The target is a gamma-glutamylcyclotransferase family protein from the sponge *Amphimedon queenslandica*, and the sequence shown may be only one domain of it. The binder is a minibinder: 70 residues forming three helices.

Target sequence: MASTAEVSSKKHRIFVYGTLKKGLRNHYLMKDKNNGEAVFISEARLSHPYPLIAEMIGDKMAEEIGINNQVVPFLLPKMPPDRPDNIVVGELYEVDSSMCAVLDKLEEHPIWYLRTPTQCILTGTPSDKFPGLSKGSTVDCEVYFYNKTDLTPEWYSRPYISDYQEN

Starting binder sequence: SRGSPAHAALRHFVRQEVFRHDLAFKYEAAAGGRDPMANPTVRAVLGRFPSLEAAVRERRRLRRLLDRLN

This is the structural model for those sequences.
């Protein structure tokens, strides 16, 4: 007889730092069972420093339409050597292949964002659904980096944030 | 400019609005994963705006037009 291990779907551990986080505008995708399964593991931080920018749609426009001052986060793939390290905080999820495909569509992977192997460090106590993980564990995961090849100095000159939030 | 962070943010904001409505509008029909920005009717709606900036500025109107696709 076939075991449940033989009926497997690939799982991905996805670190989210932006609009997919709990309470933020795209998190509904993670909660929609028609998209697949997403299981929260823990709050976390990326193990390596990266620029995270929150690009606003102009101050005047943000005021006019009542959106918050942080509109779209971009995680850039490399720290400039002359800037202080920027530690990115976020959330780690385990998702099935169906949910991963939905997130890839949102992010236009691989064109606009590249889902890339990396490591994170758990900063909360993980659910007992994940035995073998503890607060402080280093975990292999994947994260979406902005993937346009024409990143100019203008991109890297923006202020860096650690923790993307919305109102 | 098209390569700037400001332009990228405008594009992604508009795309996220369209993506949300395409899921609501075409959920069972769009299981094949087509890009909602390529849908001709969605493109006709976006064409009612002179720019991405205008579409974001008038996001309530954009949402109303997209809702008529549902």
């Amino acid at each position: 007889m076939a075991s449940t291990a033989e009926v497997s779907s690939k799982k991905h551990r996805i670190f989210v730092y932006g609009t997919l986080k709990k309470g933020l505008r795209n998190h509904y995708l993670m909660k929609d069972k028609n998209n697949g399964e997403a299981v929260f593991i823990s709050e976390a931080r990326l193990s390596h420093p990266y620029p995270l920018i929150a690009e606003m749609i102009g101050d005047k426009m943000a005021e006019e339409i009542g959106i918050n001052n942080q509109v779209v986060p971009f995680l850039l793939p490399k720290m400039p050597p002359d800037r202080p390290d920027n530690i990115v905080v976020g959330e780690l999820y385990e998702v099935d292949s169906s949910m991963c495909a939905v997130l890839d569509k949102l992010e236009e992977h691989p064109i606009w964002y590249l889902r890339t192997p990396t490591q994170c460090i758990l900063t909360g106590t993980p659910s007992d659904k994940f035995p073998g993980l503890s607060k402080g564990s280093t975990v292999d995961c994947e994260v979406y980096f902005y993937n346009k090849t024409d990143l100019t100095p203008e991109w890297y000159s923006r202020p860096y944030i650690s923790d993307y939030q919305e109102n | 400019s098209r390569g700037s962070p400001a332009h990228a943010a405008l594009r992604h904001f508009v795309r996220q609005e369209v993506f949300r409505h395409d899921l609501a509008f075409k959920y069972e029909a769009a299981a094949g994963g087509r890009d909602p920005m390529a849908n001709p009717t969605v493109r006709a709606v976006l064409g009612r705006f002179p720019s991405l900036e205008a579409a974001v500025r008038e996001r309530r109107r954009l949402r109303r037009l997209l809702d008529r696709l549902n």

The site on the target mixes greasy and polar surface. Strand residues I57, V72 and F74 and helix residues L29, V102 and L106 offer hydrophobic contact, W112 and W155 add broad aromatic rings, and N26, N34 and N35 offer polar groups. Acids are plentiful: D32, D59, E55, E64, E107, E108 and E154. In the starting design, the binder's first helix does most of the work, with F13 against the target's I57, F19 against L29 and L106, and R11 and R15 paired with E108.

Every structure here is a computer model, and every verdict on binding is calculated from how a structure predictor rated the interface; nothing has been measured.

## R20Y with E53K

What happens when R20, on the binder's first helix, becomes tyrosine and E53, on the third, becomes lysine? This candidate is strongly favored by the calculation and becomes the current lead. R20 rests only on the target's Y28, whereas Y20 hydrogen-bonds to N26 and touches N26 and L106. Tyrosine probably suits this spot because it joins an aromatic ring to a polar group. Residue 53 has no steady target contact before or after. The whole pose also shifts, bringing new hydrogen bonds from the binder's A6, H12 and N39, so the gain can't be pinned on one substitution.

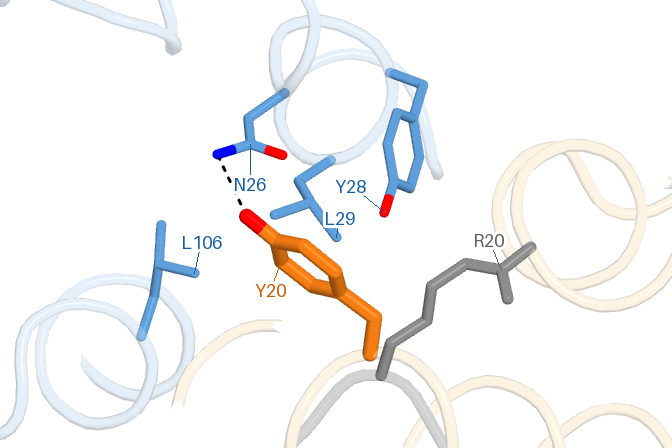
Close-up of R20Y, with the old side chain gray, the new one orange and the target's N26, Y28, L29 and L106 blue. Each close-up shows one of several predicted models, with close polar atoms joined by dashes; only those that persist from model to model count as bonds in the text.

## N39S with E58R

Can the loop after the first helix take a serine at N39 while E58, on the third helix, turns into arginine? Yes: the calculation favors the pair, and it becomes the current lead. S39 keeps the hydrogen bond to the target's D32 that N39 made. E58 touches nothing steadily, but R58 rests on I65 and its side chain hydrogen-bonds to that residue's backbone. The longer, positively charged side chain may simply find a partner where glutamate had none, though the two substitutions were not separated.

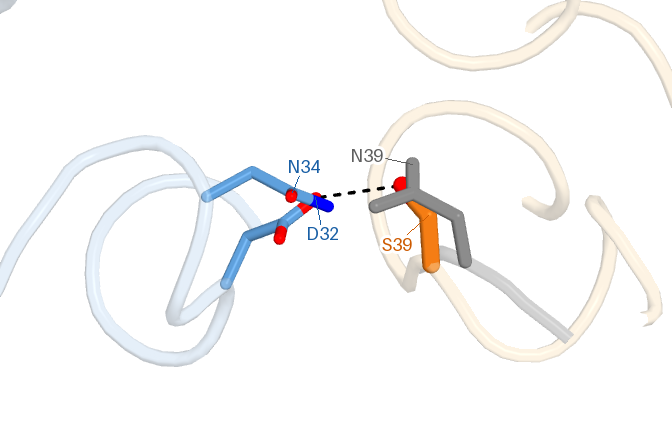
Close-up of N39S, with the target's D32 and N34.

## H12Q with F49Y

Does it matter if H12, on the first helix, becomes glutamine and F49, in the loop before the third, becomes tyrosine? Barely: the candidate is neither favored nor disfavored by the calculation, and the current lead stays. H12 sits against the target's V72 and Y113 and hydrogen-bonds to E107. Q12 gives those up for F74 and W112. Both side chains are polar and mid-sized, which may be why the trade comes out even. Residue 49 has no steady contact either way.

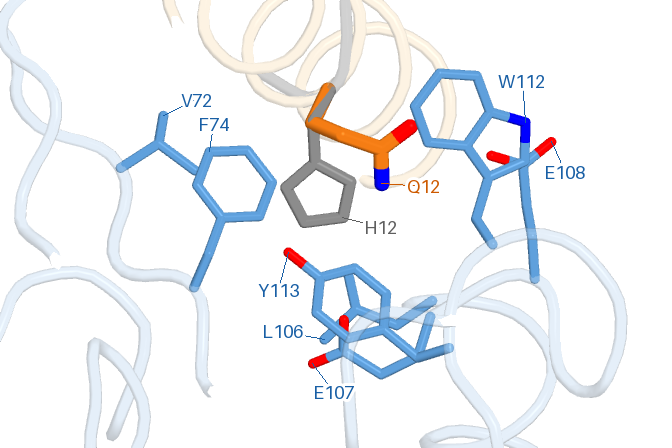
Close-up of H12Q, with the target's V72, F74, L106, E107, E108, W112 and Y113.

## A8G with R15Q

How much is lost when two first-helix residues are trimmed, A8 to glycine and R15 to glutamine? Little that registers: the calculation rates the candidate level with the current lead, which stays. A8 rests on the target's F74 and W155, and G8 has only faint contact with F74 and Y146. R15 forms a salt bridge with E108 and hydrogen-bonds to the backbone of K105; Q15 keeps only the contact with E108. The contacts alone would suggest a loss, so they don't explain this result.

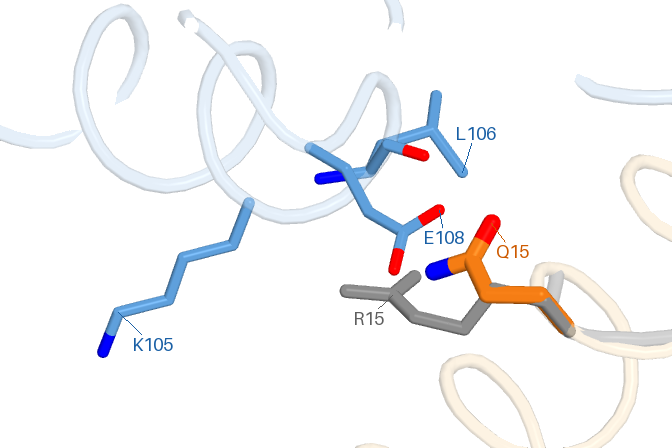
Close-up of R15Q, with the target's K105, L106 and E108.

## G3T with H12Q

What if G3, in the loop leading into the first helix, becomes threonine while H12 becomes glutamine? The calculation shows no clear preference, and the current lead stays. Residue 3 bonds to the target's W155 through its own backbone, so the bond survives the new side chain. Q12 again exchanges V72, Y113 and the E107 hydrogen bond for F74 and W112.

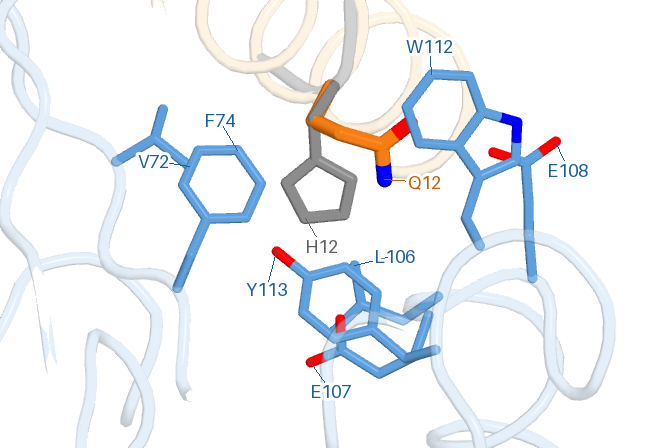
Close-up of H12Q, here alongside G3T, with the target's V72, F74, L106, E107, E108, W112 and Y113.

## R15Q with Y27H

Can the first helix give up R15 for glutamine and, near its far end, Y27 for histidine? It can: the calculation places the candidate about even with the current lead, which stays. Q15 loses the salt bridge to the target's E108 but still touches it. Y27 touches N34 and N35 and hydrogen-bonds to N35 and to the backbone of N34. H27 keeps the N34 contact and the N35 bond. Histidine is also aromatic and polar, which plausibly lets it stand in beside two asparagines.

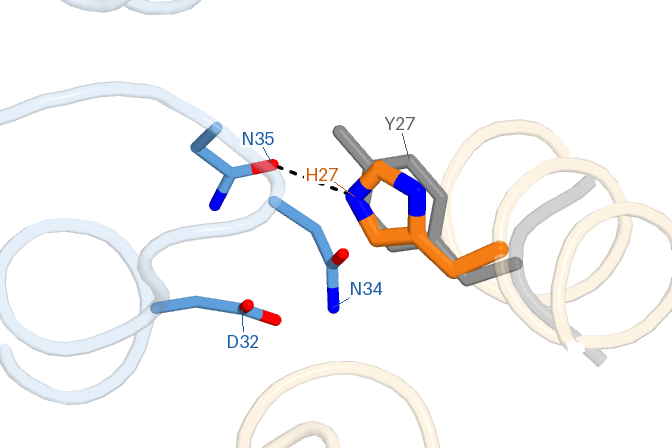
Close-up of Y27H, with the target's D32, N34 and N35.

## A9K with P40E

Does a charge help at A9, on the first helix, and at P40, where the second helix begins? This candidate, with lysine and glutamate there, is disfavored by the calculation, and the current lead stays. K9 keeps A9's contacts with the target's E55, V72 and F74 and even adds a salt bridge to E55. E40 touches K31 as well as D32. Meanwhile P5 and A6 lose their links to E55, and A8 its contact with F74. Lysine's bulk may disturb a close fit around residue 9, but E40 could share the blame.

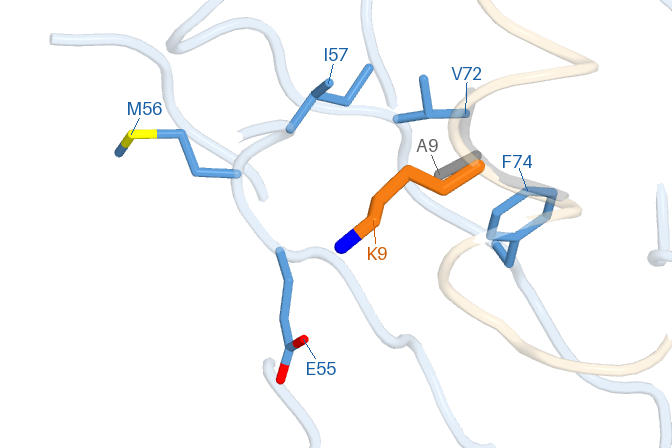
Close-up of A9K, with the target's E55, M56, I57, V72 and F74.

## F13N with R58F

What if polarity is swapped at two places, with F13 on the first helix becoming asparagine and R58 on the third becoming phenylalanine? The calculation neither favors nor disfavors it, so the current lead stays. F13 lies across the target's R25, I57, I67, Q70 and V72. N13 touches only I57 and Q70, but hydrogen-bonds to Q70. F58 still rests on I65 without the bond to its backbone. The new polar contact may offset some lost greasy surface.

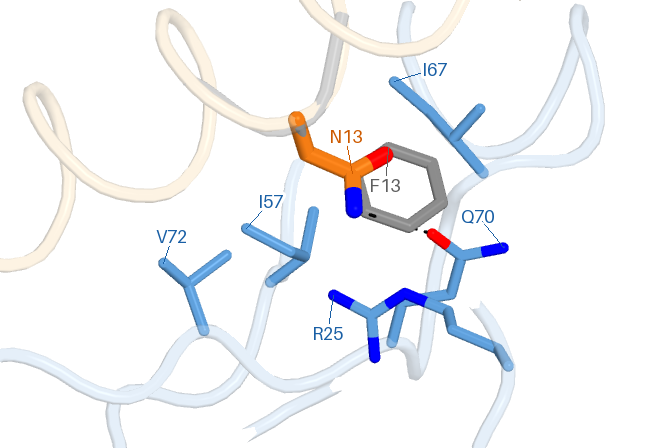
Close-up of F13N, with the target's R25, I57, I67, Q70 and V72.

## A8P with F13L

Will the first helix accept proline at A8 and leucine at F13? It will, with no clear change by the calculation, and the current lead stays. P8 rests on the target's W112 and W155 where A8 met F74 and W155. L13 keeps I57, Q70 and V72 but drops R25 and I67. Leucine is still hydrophobic, which probably preserves much of what that patch needs.

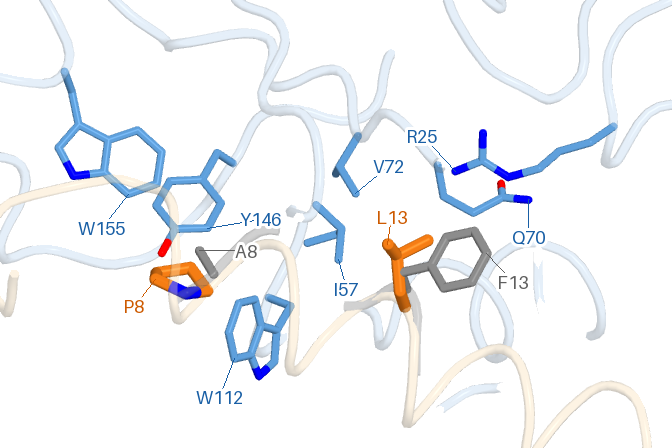
Close-up of A8P and F13L, with the target's R25, I57, Q70, V72, W112, Y146 and W155.

## Y27H with T41S

Can Y27, on the first helix, become histidine while T41, on the second, becomes serine? The calculation again sees little difference, and the current lead stays. H27 keeps its contact with the target's N34 and its hydrogen bond to N35. S41 keeps both bonds to D32, one from its backbone, and adds one to N35, but loses T41's contact with Y28. Serine shares threonine's hydroxyl, which likely explains why the D32 bonding persists.

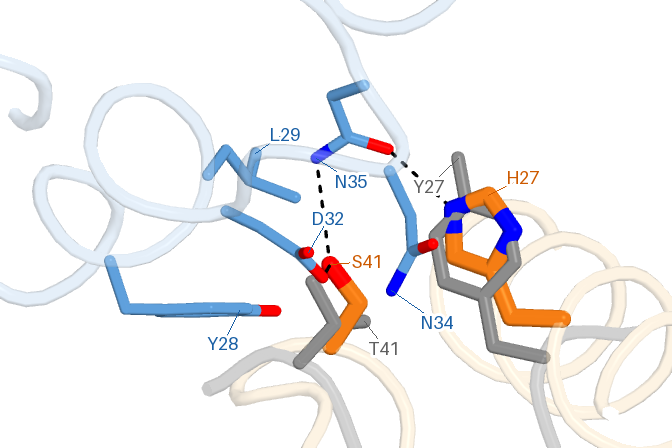
Close-up of Y27H and T41S, with the target's Y28, L29, D32, N34 and N35.

## L10N with F19L

How does the first helix fare with asparagine at L10 and leucine at F19? Badly: the candidate is strongly disfavored by the calculation, and the current lead stays. L10 touches the target's D59, while F19 fills a spot beside V102, K105 and L106. With both changed, the model settles on no reliable arrangement, so there are no new contacts to compare. Losing the larger aromatic ring at 19 may matter, but L10N changed too.

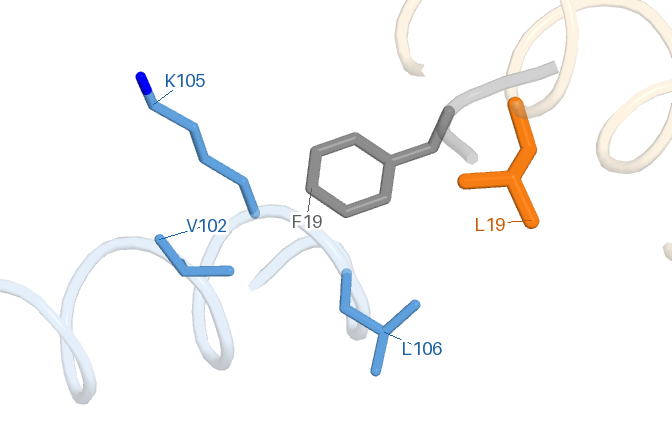
Close-up of F19L, laid onto the earlier design's pose, with the target's V102, K105 and L106.

## F13Y with L23E

What do a hydroxyl at F13 and an acid at L23, both on the first helix, do together? This candidate, F13Y with L23E, is strongly disfavored by the calculation, and the current lead stays. Y13 keeps every contact F13 made. L23 only grazes the target's L29, N35 and V102, while E23 gains a salt bridge with K105. Elsewhere, H12 loses its bond to E107, F19 its contact with V102, and Y27 its bond to the backbone of N34. Replacing a greasy side chain with a charged one near L29 and V102 may be costly, although the pairing leaves this unproven.

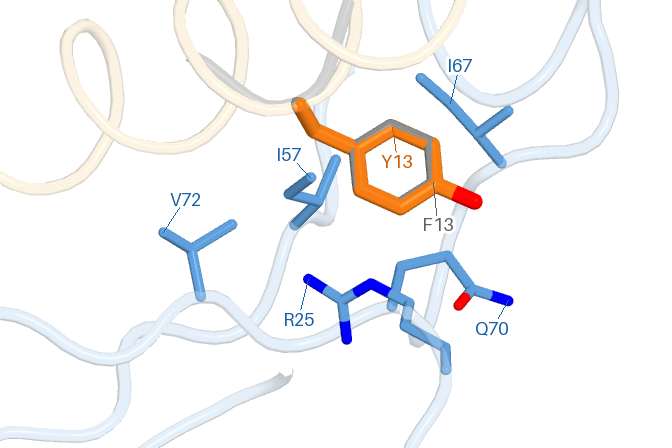
Close-up of F13Y, with the target's R25, I57, I67, Q70 and V72.

## H12Q with Y27H

Do glutamine at H12 and histidine at Y27 coexist on the first helix? They do: the calculation puts the candidate on a par with the current lead, which stays. Q12 touches the target's F74, W112 and Y113 but gives up the bond to E107. H27 holds on to N34 and N35 with fewer links than tyrosine. Both replacements remain polar, which may be enough here.

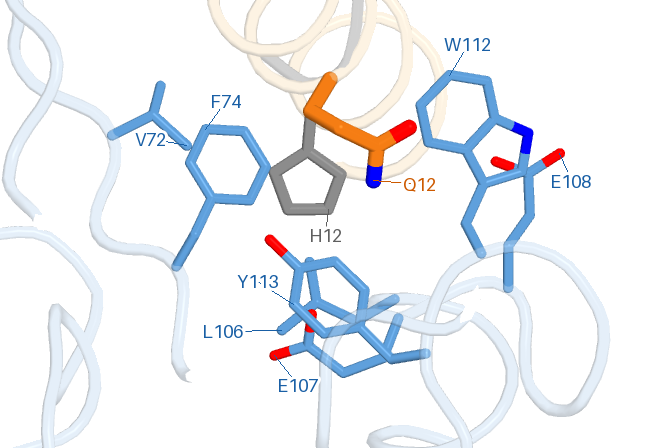
Close-up of H12Q, here alongside Y27H, with the target's V72, F74, L106, E107, E108, W112 and Y113.

## P5E with Y20D

Can the first helix carry acids at both P5 and Y20? Not according to the calculation, which strongly disfavors P5E with Y20D; the current lead stays. P5 rests on the target's E55, E154, W155 and R158, and Y20 on N26, L29 and L106. The model finds no dependable pose for the new pair. An acid at 5 would sit near two target acids, and one at 20 would replace an aromatic ring beside leucines; either could hurt.

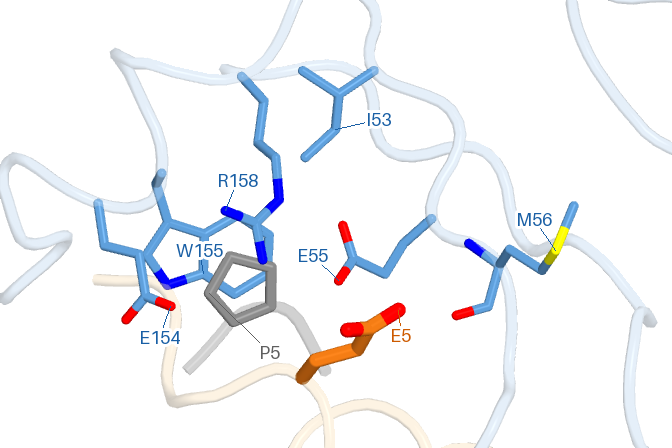
Close-up of P5E, laid onto the earlier design's pose, with the target's I53, E55, M56, E154, W155 and R158.

## Q16A with Y27N

What if Q16 shrinks to alanine and Y27 to asparagine, both on the first helix? The calculation registers no real change, and the current lead stays. A16 only skims the target's L106, which Q16 touches more firmly. N27 hydrogen-bonds to D32 and N35 and still rests on N34. A small polar side chain seems able to satisfy this polar corner without an aromatic ring.

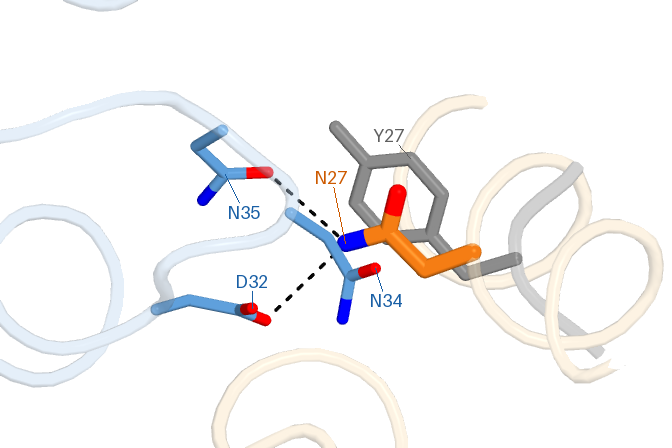
Close-up of Y27N, with the target's D32, N34 and N35.

## L23A with R68M

Is there a price for alanine at L23, on the first helix, and methionine at R68, on the third? There is: the candidate is disfavored by the calculation, and the current lead stays. A23 loses even L23's light contact with the target's L29, N35 and V102, and M68 meets M61 more weakly than R68 did. Less greasy surface at 23 is a plausible cause, but R68M may contribute.

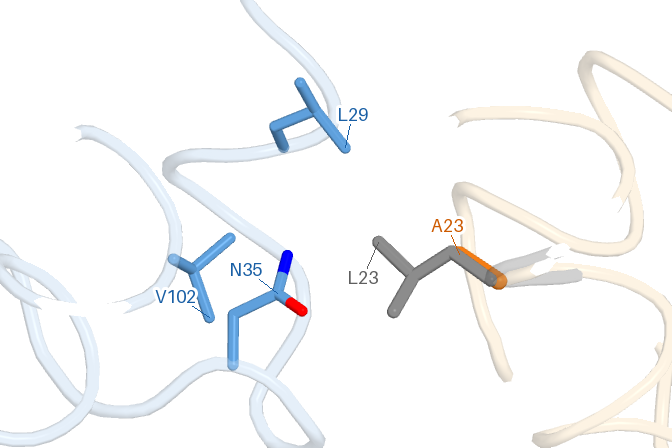
Close-up of L23A, with the target's L29, N35 and V102.

## A6R with F13L

Can A6 become arginine while F13 becomes leucine, both on the first helix? Yes, at no clear gain or cost by the calculation, so the current lead stays. A6 bonds to the target's E55 through its backbone; R6 loses that and only brushes E55 and I57. L13 keeps I57, I67, Q70 and V72, losing just R25. As a hydrophobic residue, leucine probably remains at home on this patch.

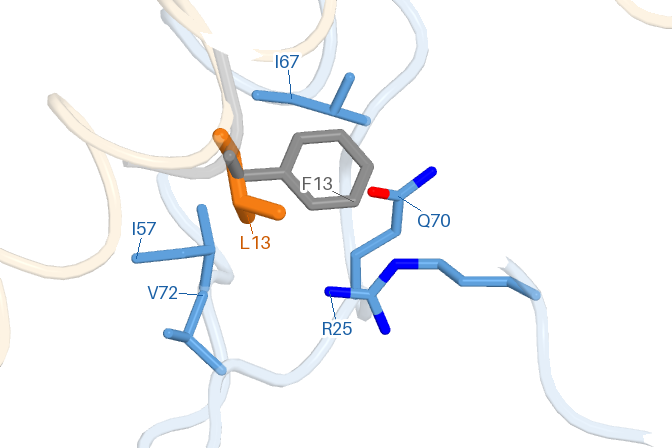
Close-up of F13L, here alongside A6R, with the target's R25, I57, I67, Q70 and V72.

## A9I with L10K

What follows from isoleucine at A9 and lysine at L10, neighbors on the first helix? The calculation disfavors this candidate, and the current lead stays. I9 leaves the target's E55 and V72, keeps F74 and reaches W112 and W155. K10 trades D59 for M61 and a salt bridge with E64. Nearby, G3 loses its backbone bond to W155, and P5 its contacts with E55 and E154. The larger side chain at 9 may push the helix out of its fit, though L10K can't be ruled out.

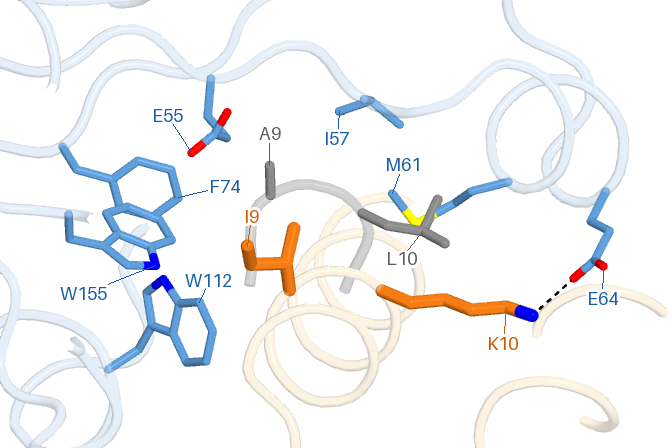
Close-up of A9I and L10K, with the target's E55, I57, M61, E64, F74, W112 and W155.

## What this target wants from a binder

The best design overall is the one carrying R20Y, E53K, N39S and E58R, strongly favored over the start by the calculation.

Final binder sequence: SRGSPAHAALRHFVRQEVFYHDLAFKYEAAAGGRDPMASPTVRAVLGRFPSLKAAVRRRRRLRRLLDRLN

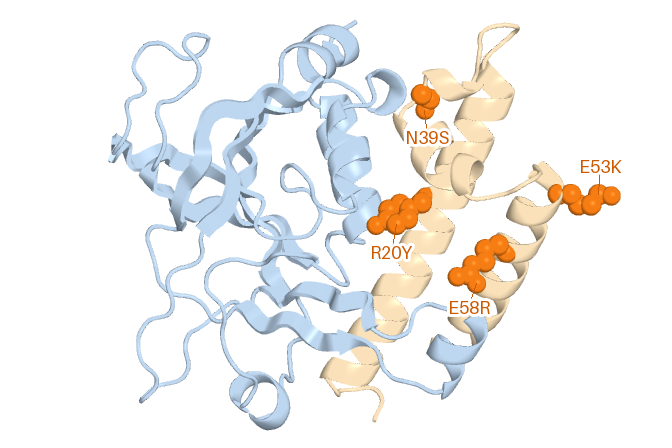
The whole final complex, target pale blue and binder pale orange, with the side chains that differ from the start (Y20, S39, K53 and R58) as orange spheres.

The predictions favor a first helix that lies along the target with a mix of greasy and polar side chains. At position 20, they favor tyrosine, which meets the target's N26, L29 and L106; aspartate there appears only in a failing pair. Position 19 is best left as phenylalanine beside V102 and L106, and 23 as leucine, since every candidate altering either is disfavored, always with a second substitution present.

Position 9 seems to want something small: lysine and isoleucine both sit in disfavored pairs, even though lysine gains a salt bridge. Position 10 is safest as leucine and position 5 as proline, with the same caution about paired changes.

Other positions are forgiving. Position 13 accepts leucine or asparagine in place of phenylalanine, and its tyrosine result is clouded by L23E. Position 12 takes histidine or glutamine, and 27 takes tyrosine, histidine or asparagine beside N34 and N35. Position 15 tolerates glutamine despite losing a salt bridge to E108. At 39 and 41, small hydroxyl side chains keep hydrogen bonds to D32. Arginine at 58 arrives in a favored pair, yet phenylalanine is tolerated there.

The predictions therefore advise against bulk at position 9, against trimming or charging position 23, and against counting on a new salt bridge to rescue a disturbed fit.